Shaping a minibinder for a Penicillium RNase III domain

Our starting design is a helical minibinder of 74 residues, and it sits with its first two helices and their connecting loop against an RNase III domain-containing protein from Penicillium.

Target: MSTYLSAESIRAIESILNYEFHDKSLLDKAFEAPGATEARGGHQRQALIGDAALKLVLTELGYEGNASTGEITISRDSRVSNENLKRLGESLGLNAYFRLNPSSQGVVPRSMMATTMEAIIGAVYLDSGKDMATTRALVNRLGI

Starting design: QSHREEIFDDIKEMLRIAKKVGMSPLGLLNDLEGQAEEKGDEEAKEIVDEIKEFFKENGDVTWEELEEYIKKLQ

Predicted starting complex, target first:
């Protein structure tokens, strides 16, 4: 038995992100924990894309700002950390939309929020047609 | 120098770096909050909380607005 995000939940999340998805299934997948559905595999693949896109956005911003390689690396590592992404995602209320593995009995994986944040970034990157300007705007909107 | 003065010196340096690395004003405030929590620095947390509360209803805080308010608090 699978449960998708309701249309109301999708609209609420899109308002939080200030982005309207062409393919709502990308947003829905971002909130799916590993094993939450039998066949889908959860948010991990989108998160891998989002991790790469996020790091590129932050690196480009530092390059454009003439930051040293050390300044870029240190700030990027801090900004992409699981702890930072978790705190930001919780402050945005995104934990309300998690779909968890039934066998976890409601226990939220330690990395769930950070992976969801990366999967959201990956989802917007893909849905926008791999548009880095849109992806950068999302990163800014999330407070990263 | 007082611990309060040290906190504002740190904020000023972090502000300089944040602009260079393309962090938004909101991003800087979130980073400062996280650092204060990690250190257990209650005075820094109170200062950052006050700044965040002042801009709570503002979606688009500019660097000028943030810098002006920080200067006023110092």
């Amino acid at each position: 038995m699978s449960t998708y995000l309701s249309a109301e939940s999708i609209r609420a999340i899109e308002s939080i992100l200030n982005y309207e998805f062409h393919d709502k299934s990308l947003l829905d997948k971002a909130f799916e924990a590993p094993g939450a559905t039998e066949a889908r595999g959860g948010h991990q693949r989108q998160a891998l894309i989002g991790d790469a896109a996020l790091k590129l956005v932050l690196t480009e911003l530092g390059y454009e700002g003439n930051a040293s390689t050390g300044e870029i690396t240190i700030s990027r590592d801090s900004r992409v950390s699981n702890e930072n992404l978790k705190r930001l995602g919780e402050s945005l209320g995104l934990n309300a939309y998690f779909r968890l593995n039934p066998s976890s009995q409601g226990v939220v994986p330690r990395s769930m929020m950070a992976t969801t944040m990366e999967a959201i970034i990956g989802a917007v990157y893909l849905d926008s047609g791999k548009d880095m300007a849109t992806t950068r705007a999302l990163v800014n909107r999330l407070g990263i | 120098q007082s611990h309060r003065e040290e906190i504002f010196d740190d904020i000023k340096e972090m502000l300089r770096i944040a602009k260079k690395v393309g962090m938004s004003p909101l991003g800087l405030l979130n980073d400062l909050e996280g650092q204060a929590e990690e250190k257990g620095d209650e005075e820094a947390k109170e200062i950052v909380d006050e700044i965040k509360e002042f801009f709570k209803e503002n979606g688009d805080v500019t660097w000028e607005e943030l810098e002006e308010y920080i200067k006023k608090l110092q």

On the binder's first helix, Arg16 and Lys20 form salt bridges with target Glu71, and Val21 rests against target Ser75. In the loop, Met23 lies on target Arg79. On the second helix, Asp31 hydrogen-bonds to target Ser78, and Glu33 pairs with target Arg87. None of these binders has been made or tested; all structures and binding effects are computed. Each step modifies the incumbent, the best design so far, and is compared with it.

1. In this binder, V21W/G22E is predicted to reduce binding. Val21 touches target Ser75 and Arg79, while loop residue Gly22 grazes target Leu61 and Arg79. The variant finds no reliable pose, so we cannot tell whether the bulky ring or the new charge is responsible.

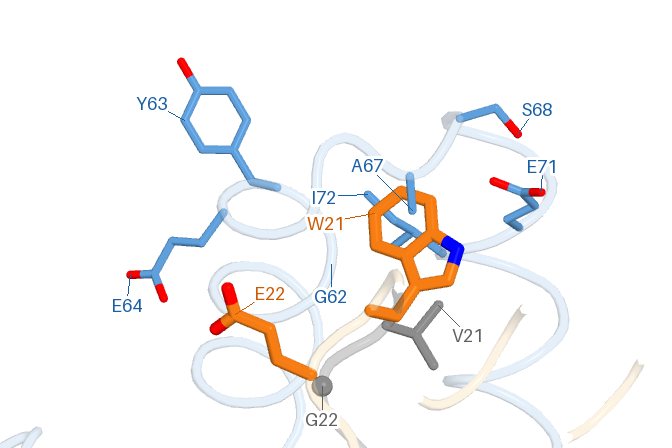
V21W/G22E, laid onto the earlier design's pose near target Gly62, Glu64 and Glu71, with old side chains gray, new ones orange and target residues blue. These views use one predicted model apiece and draw its polar contacts as dashes; the discussion ignores those that don't recur across predictions.

2. The G27E variant's predicted affinity decreases. Gly27, on the second helix, just brushes target Gly143, and with glutamate here the complex cannot be placed with confidence. Perhaps there is too little room for a long, charged side chain.

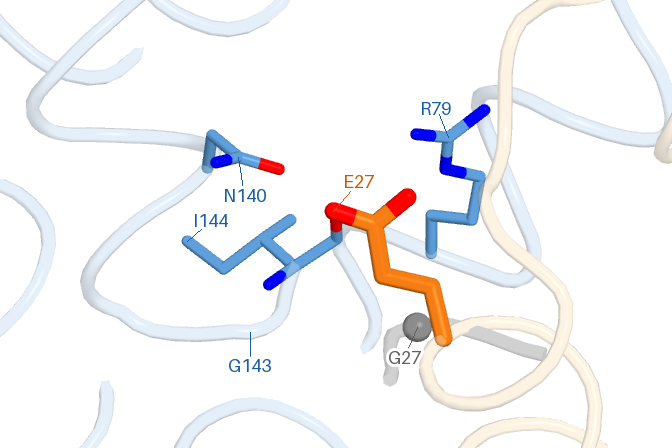
G27E near target Arg79, Asn140, Gly143 and Ile144.

3. The V21F/E33Y variant, modelled with the target, seems a weaker binder. Aromatic rings replace both the valine against target Ser75 and the glutamate paired with target Arg87. Again no dependable pose emerges, and either substitution could be the cause.

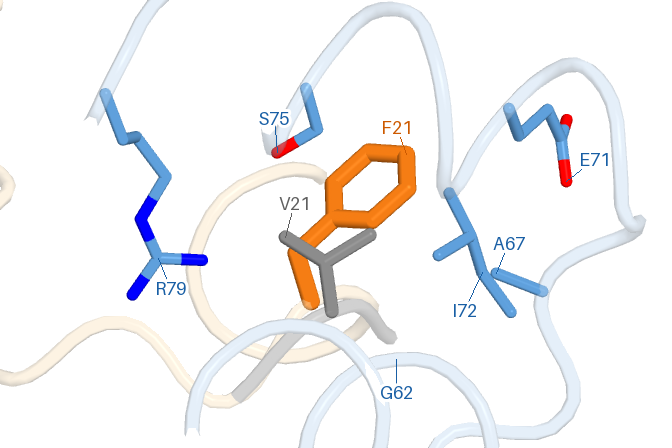
V21F among target Gly62, Ile72, Ser75 and Arg79.

4. The change is G22L, and the predicted hold on the target is tighter. Where glycine offers almost nothing, leucine packs against target Leu61, Glu64 and Gly65, plausibly covering exposed surface. Binder Ile17 and Lys20 also settle onto target Glu71, and Val21 onto target Gly62, though its backbone hydrogen bond to target Arg79 goes. This becomes the incumbent.

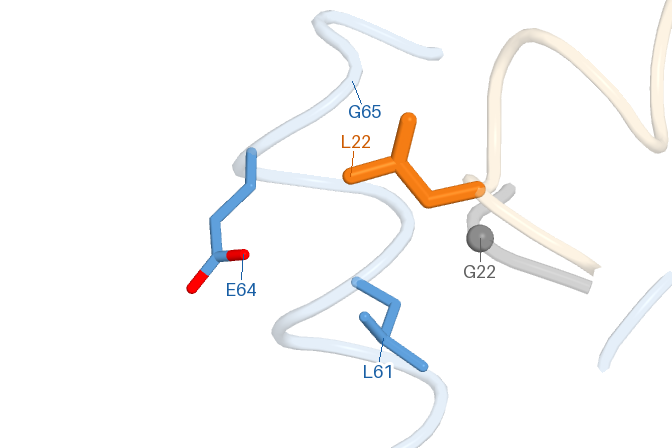
G22L beside target Leu61, Glu64 and Gly65.

5. Here, D31V/G34A is predicted to boost binding greatly. On the second helix, Val31 trades aspartate's hydrogen bond for packing on target Ser78 and Arg79. Ala34 reaches target Glu83 and Asn84, whereas glycine only skims target Arg87. Binder Glu37 and Glu38 now meet target Glu83 despite the like charges. Compact nonpolar groups may let this helix seat more closely, though we cannot divide the credit. We keep both.

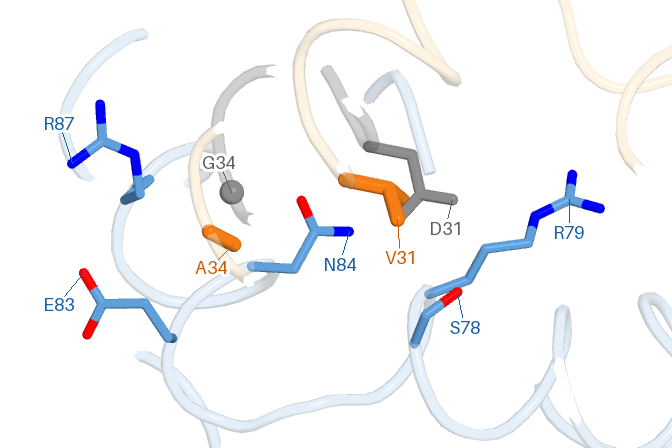
D31V/G34A facing target Ser78, Arg79, Glu83, Asn84 and Arg87.

6. The R16I/K20Q variant's computed affinity falls. Both of the first helix's salt bridges to target Glu71 disappear. Ile16 makes no lasting contact, while Gln20 preserves lysine's packing and hydrogen-bonds to the backbone of target Gly65. That apparently cannot make up for the lost charge pairing.

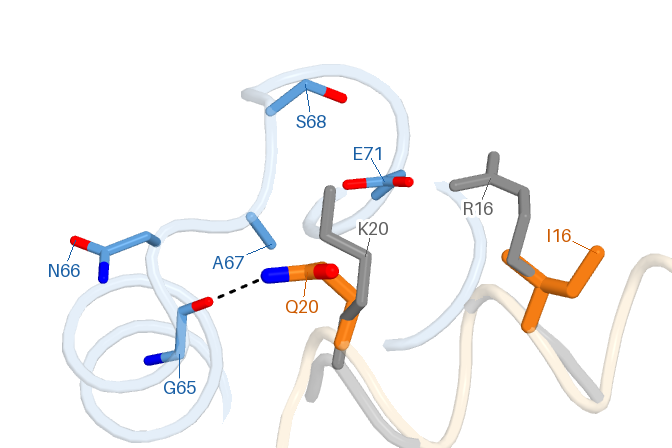
R16I/K20Q near target Gly65, Ala67 and Glu71.

7. Modelled in the complex, I17E looks like a far weaker binder. Ile17, on the first helix, packs against target Glu71; glutamate loses that contact, and binder Arg16 loses its salt bridge too. Putting one acid beside another probably unsettles this patch.

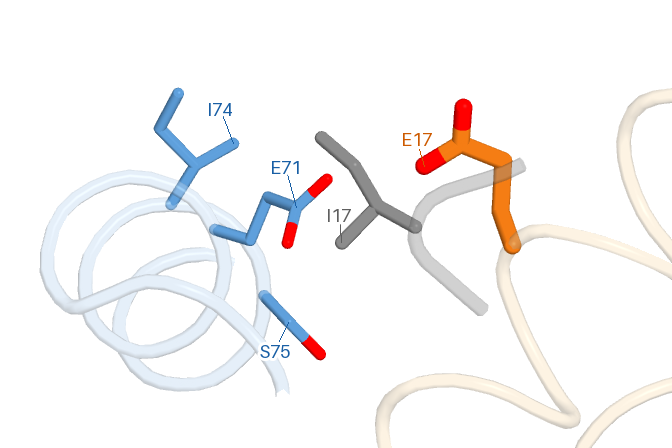
I17E near target Glu71, Ile74 and Ser75.

8. With V31I/A34L, the predicted hold is looser. The larger side chains touch the same target residues as before, but binder Glu37 and Glu38 come away from target Glu83. The added bulk may prop that end of the second helix off the surface.

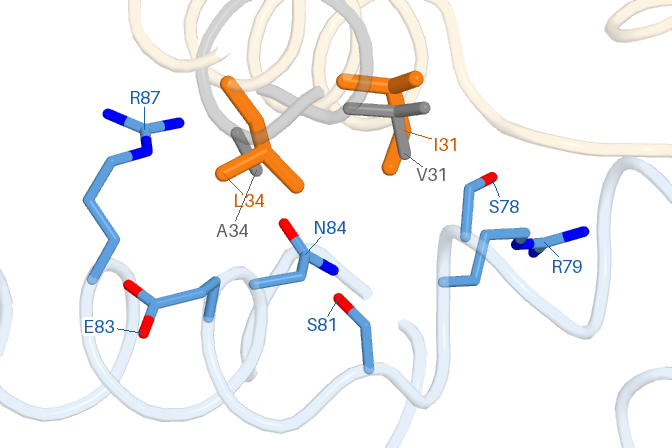
V31I/A34L facing target Ser78, Arg79, Glu83 and Asn84.

9. In this binder, S24Q/G27A is expected to improve binding. Loop position 24 has no persistent contact here as either serine or glutamine. Ala27 lightly touches target Ile144 as well as Gly143, and binder Val21 picks up target Ile72. These modest shifts explain little, though alanine generally stabilizes a helix better than glycine. Both substitutions join the incumbent.

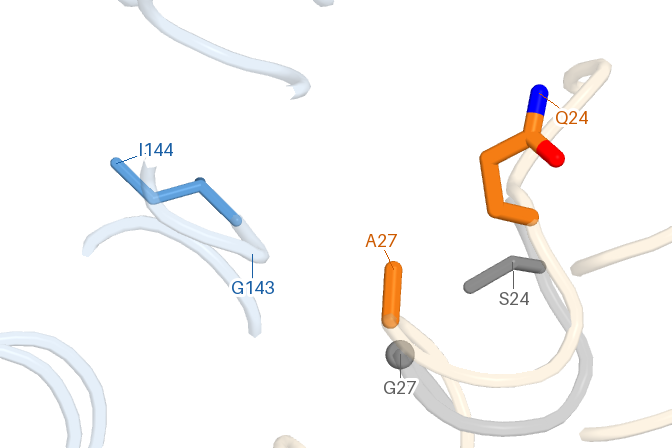
S24Q/G27A near target Gly143 and Ile144.

10. The V31I/E38Y variant's predicted affinity drops. Ile31 keeps valine's partners, but Tyr38 scarcely reaches target Glu83, on which glutamate packs. Binder Gln35 gains a hydrogen bond to target Ser78, while the first helix loses contact with target Ile72 and Ile74. V31I appears in step 8 as well, but never alone, so its role stays uncertain.

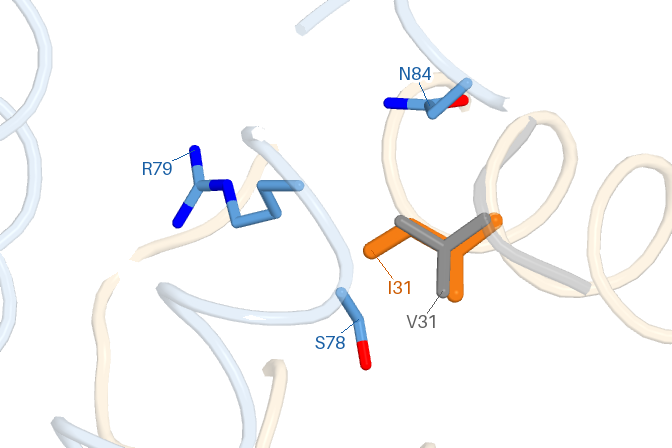
V31I beside target Ser78, Arg79 and Asn84.

11. The modelled M23F/E33A variant appears to bind much more weakly. Phe23 lies on target Arg79 just as methionine does. Ala33, however, cannot form the salt bridge to target Arg87, and binder Asn30 loses its hydrogen bond to the backbone of target Gly143. The missing charge pair is a plausible cause, though the ring may contribute.

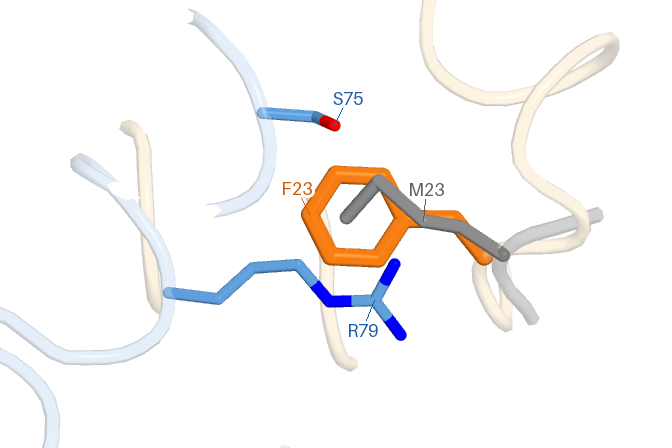
M23F near target Ser75 and Arg79.

12. The change is K52E, and the predicted hold is neither tighter nor looser. Neither side chain steadily touches the target from this third-helix position, which may be why reversing the charge matters so little. The incumbent keeps lysine.

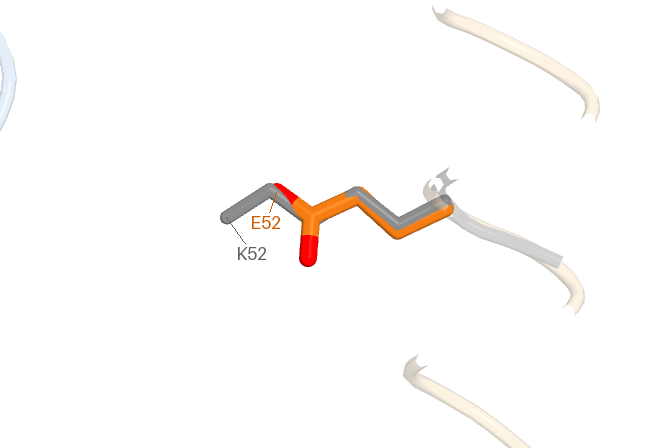
K52E, with no target residue close enough to be drawn.

13. Here, V21N/A34Y is predicted to weaken binding. Asn21 hydrogen-bonds to the backbone of target Glu71 but gives up valine's packing on target Ile72 and Ser75. Tyr34 adds contacts with target Ser78 and Ser81, yet binder Glu37 and Glu38 leave target Glu83. That echoes step 8 and hints that position 34 should stay small.

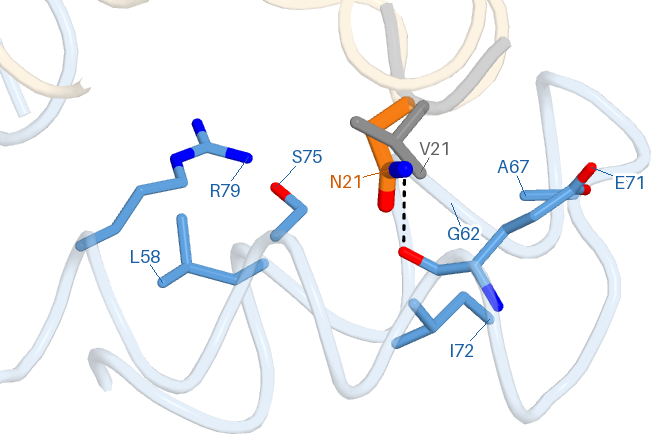
V21N among target Gly62, Glu71, Ile72 and Ser75.

14. The A27L variant's computed affinity decreases sharply. Alanine sits lightly against target Gly143 and Ile144; with leucine, no trustworthy pose is found. Since glutamate has a similar effect on the pose, size looks like the constraint here.

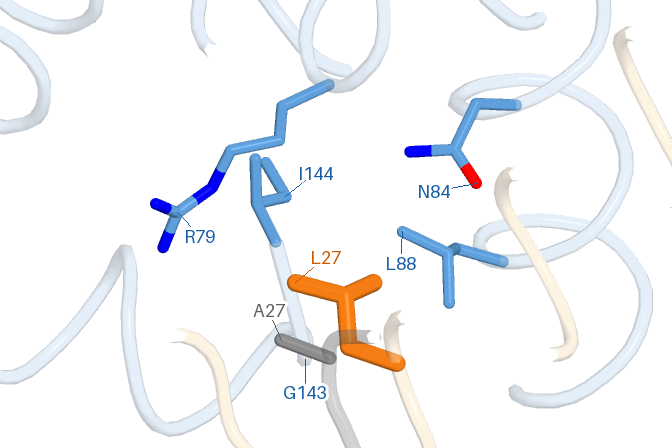
A27L near target Leu88, Gly143 and Ile144.

15. Modelled with the target, L26K seems a stronger binder. Neither leucine nor lysine makes steady contact from the start of the second helix, and the only new feature puts binder Lys52 near the like-charged target Arg87. The contacts do not explain this gain. The variant becomes the incumbent.

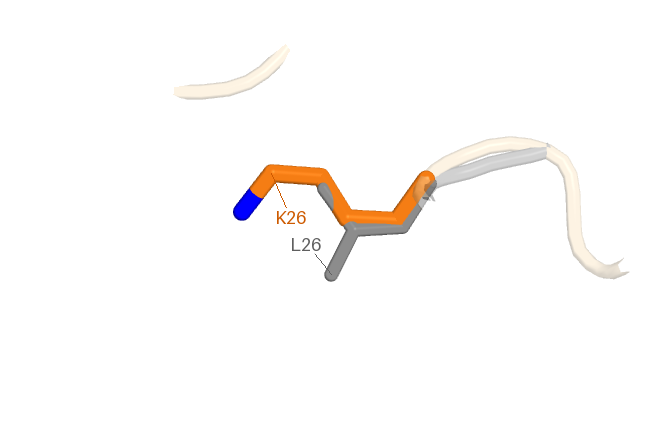
L26K, with no target residue near enough to be shown.

16. With V21S, the predicted hold is about the same. Serine exchanges valine's packing on target Gly62, Ile72 and Ser75 for a hydrogen bond to that Ser75, while binder Met14 and Ile17 gain contacts nearby. The trade seems even, and valine stays.

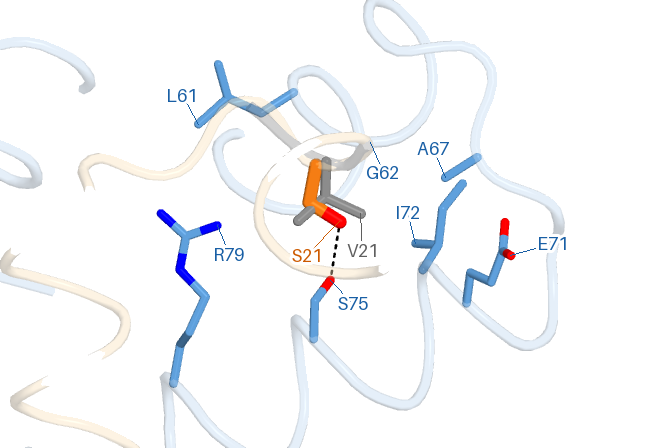
V21S among target Gly62, Ile72 and Ser75.

The best design overall is the one from step 15, carrying G22L/S24Q/L26K/G27A/D31V/G34A. It is predicted to bind far better than the start, with a confidently modelled interface in which binder Gln24 also rests on target Asn140.

Final design: QSHREEIFDDIKEMLRIAKKVLMQPKALLNVLEAQAEEKGDEEAKEIVDEIKEFFKENGDVTWEELEEYIKKLQ

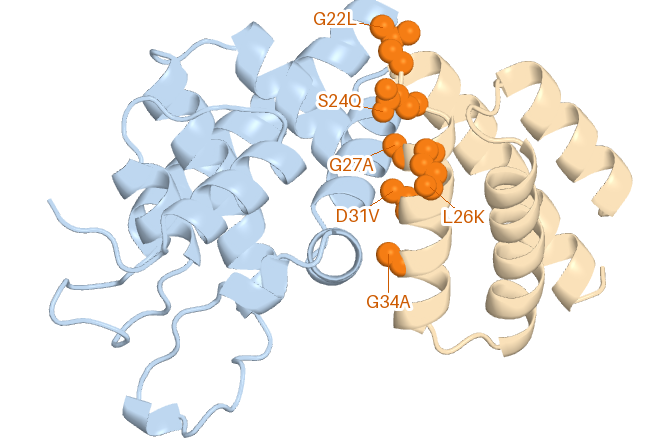
The whole final complex, with the target pale blue, the binder pale orange and side chains that differ from the start as orange spheres.

So what does this target want? The predictions favor charge pairing on both helices: Arg16 and Lys20 opposite target Glu71, and Glu33 opposite target Arg87, although these are only ever changed alongside another substitution. Between them, they favor nonpolar packing: Ile17 on target Glu71 and Ile74, Leu22 on target Glu64 and Gly65, Met23 on target Arg79, and Val31 on target Ser78 and Arg79. They also favor compact side chains, with valine or serine at 21 and alanine at 27 and 34, and, for reasons the contacts leave open, lysine at 26.

The clearest things to avoid, by these predictions, are an acid at 17 and a long side chain at 27. On less direct evidence, they also disfavor rings at 21, bulk at 34 and giving up the salt bridges.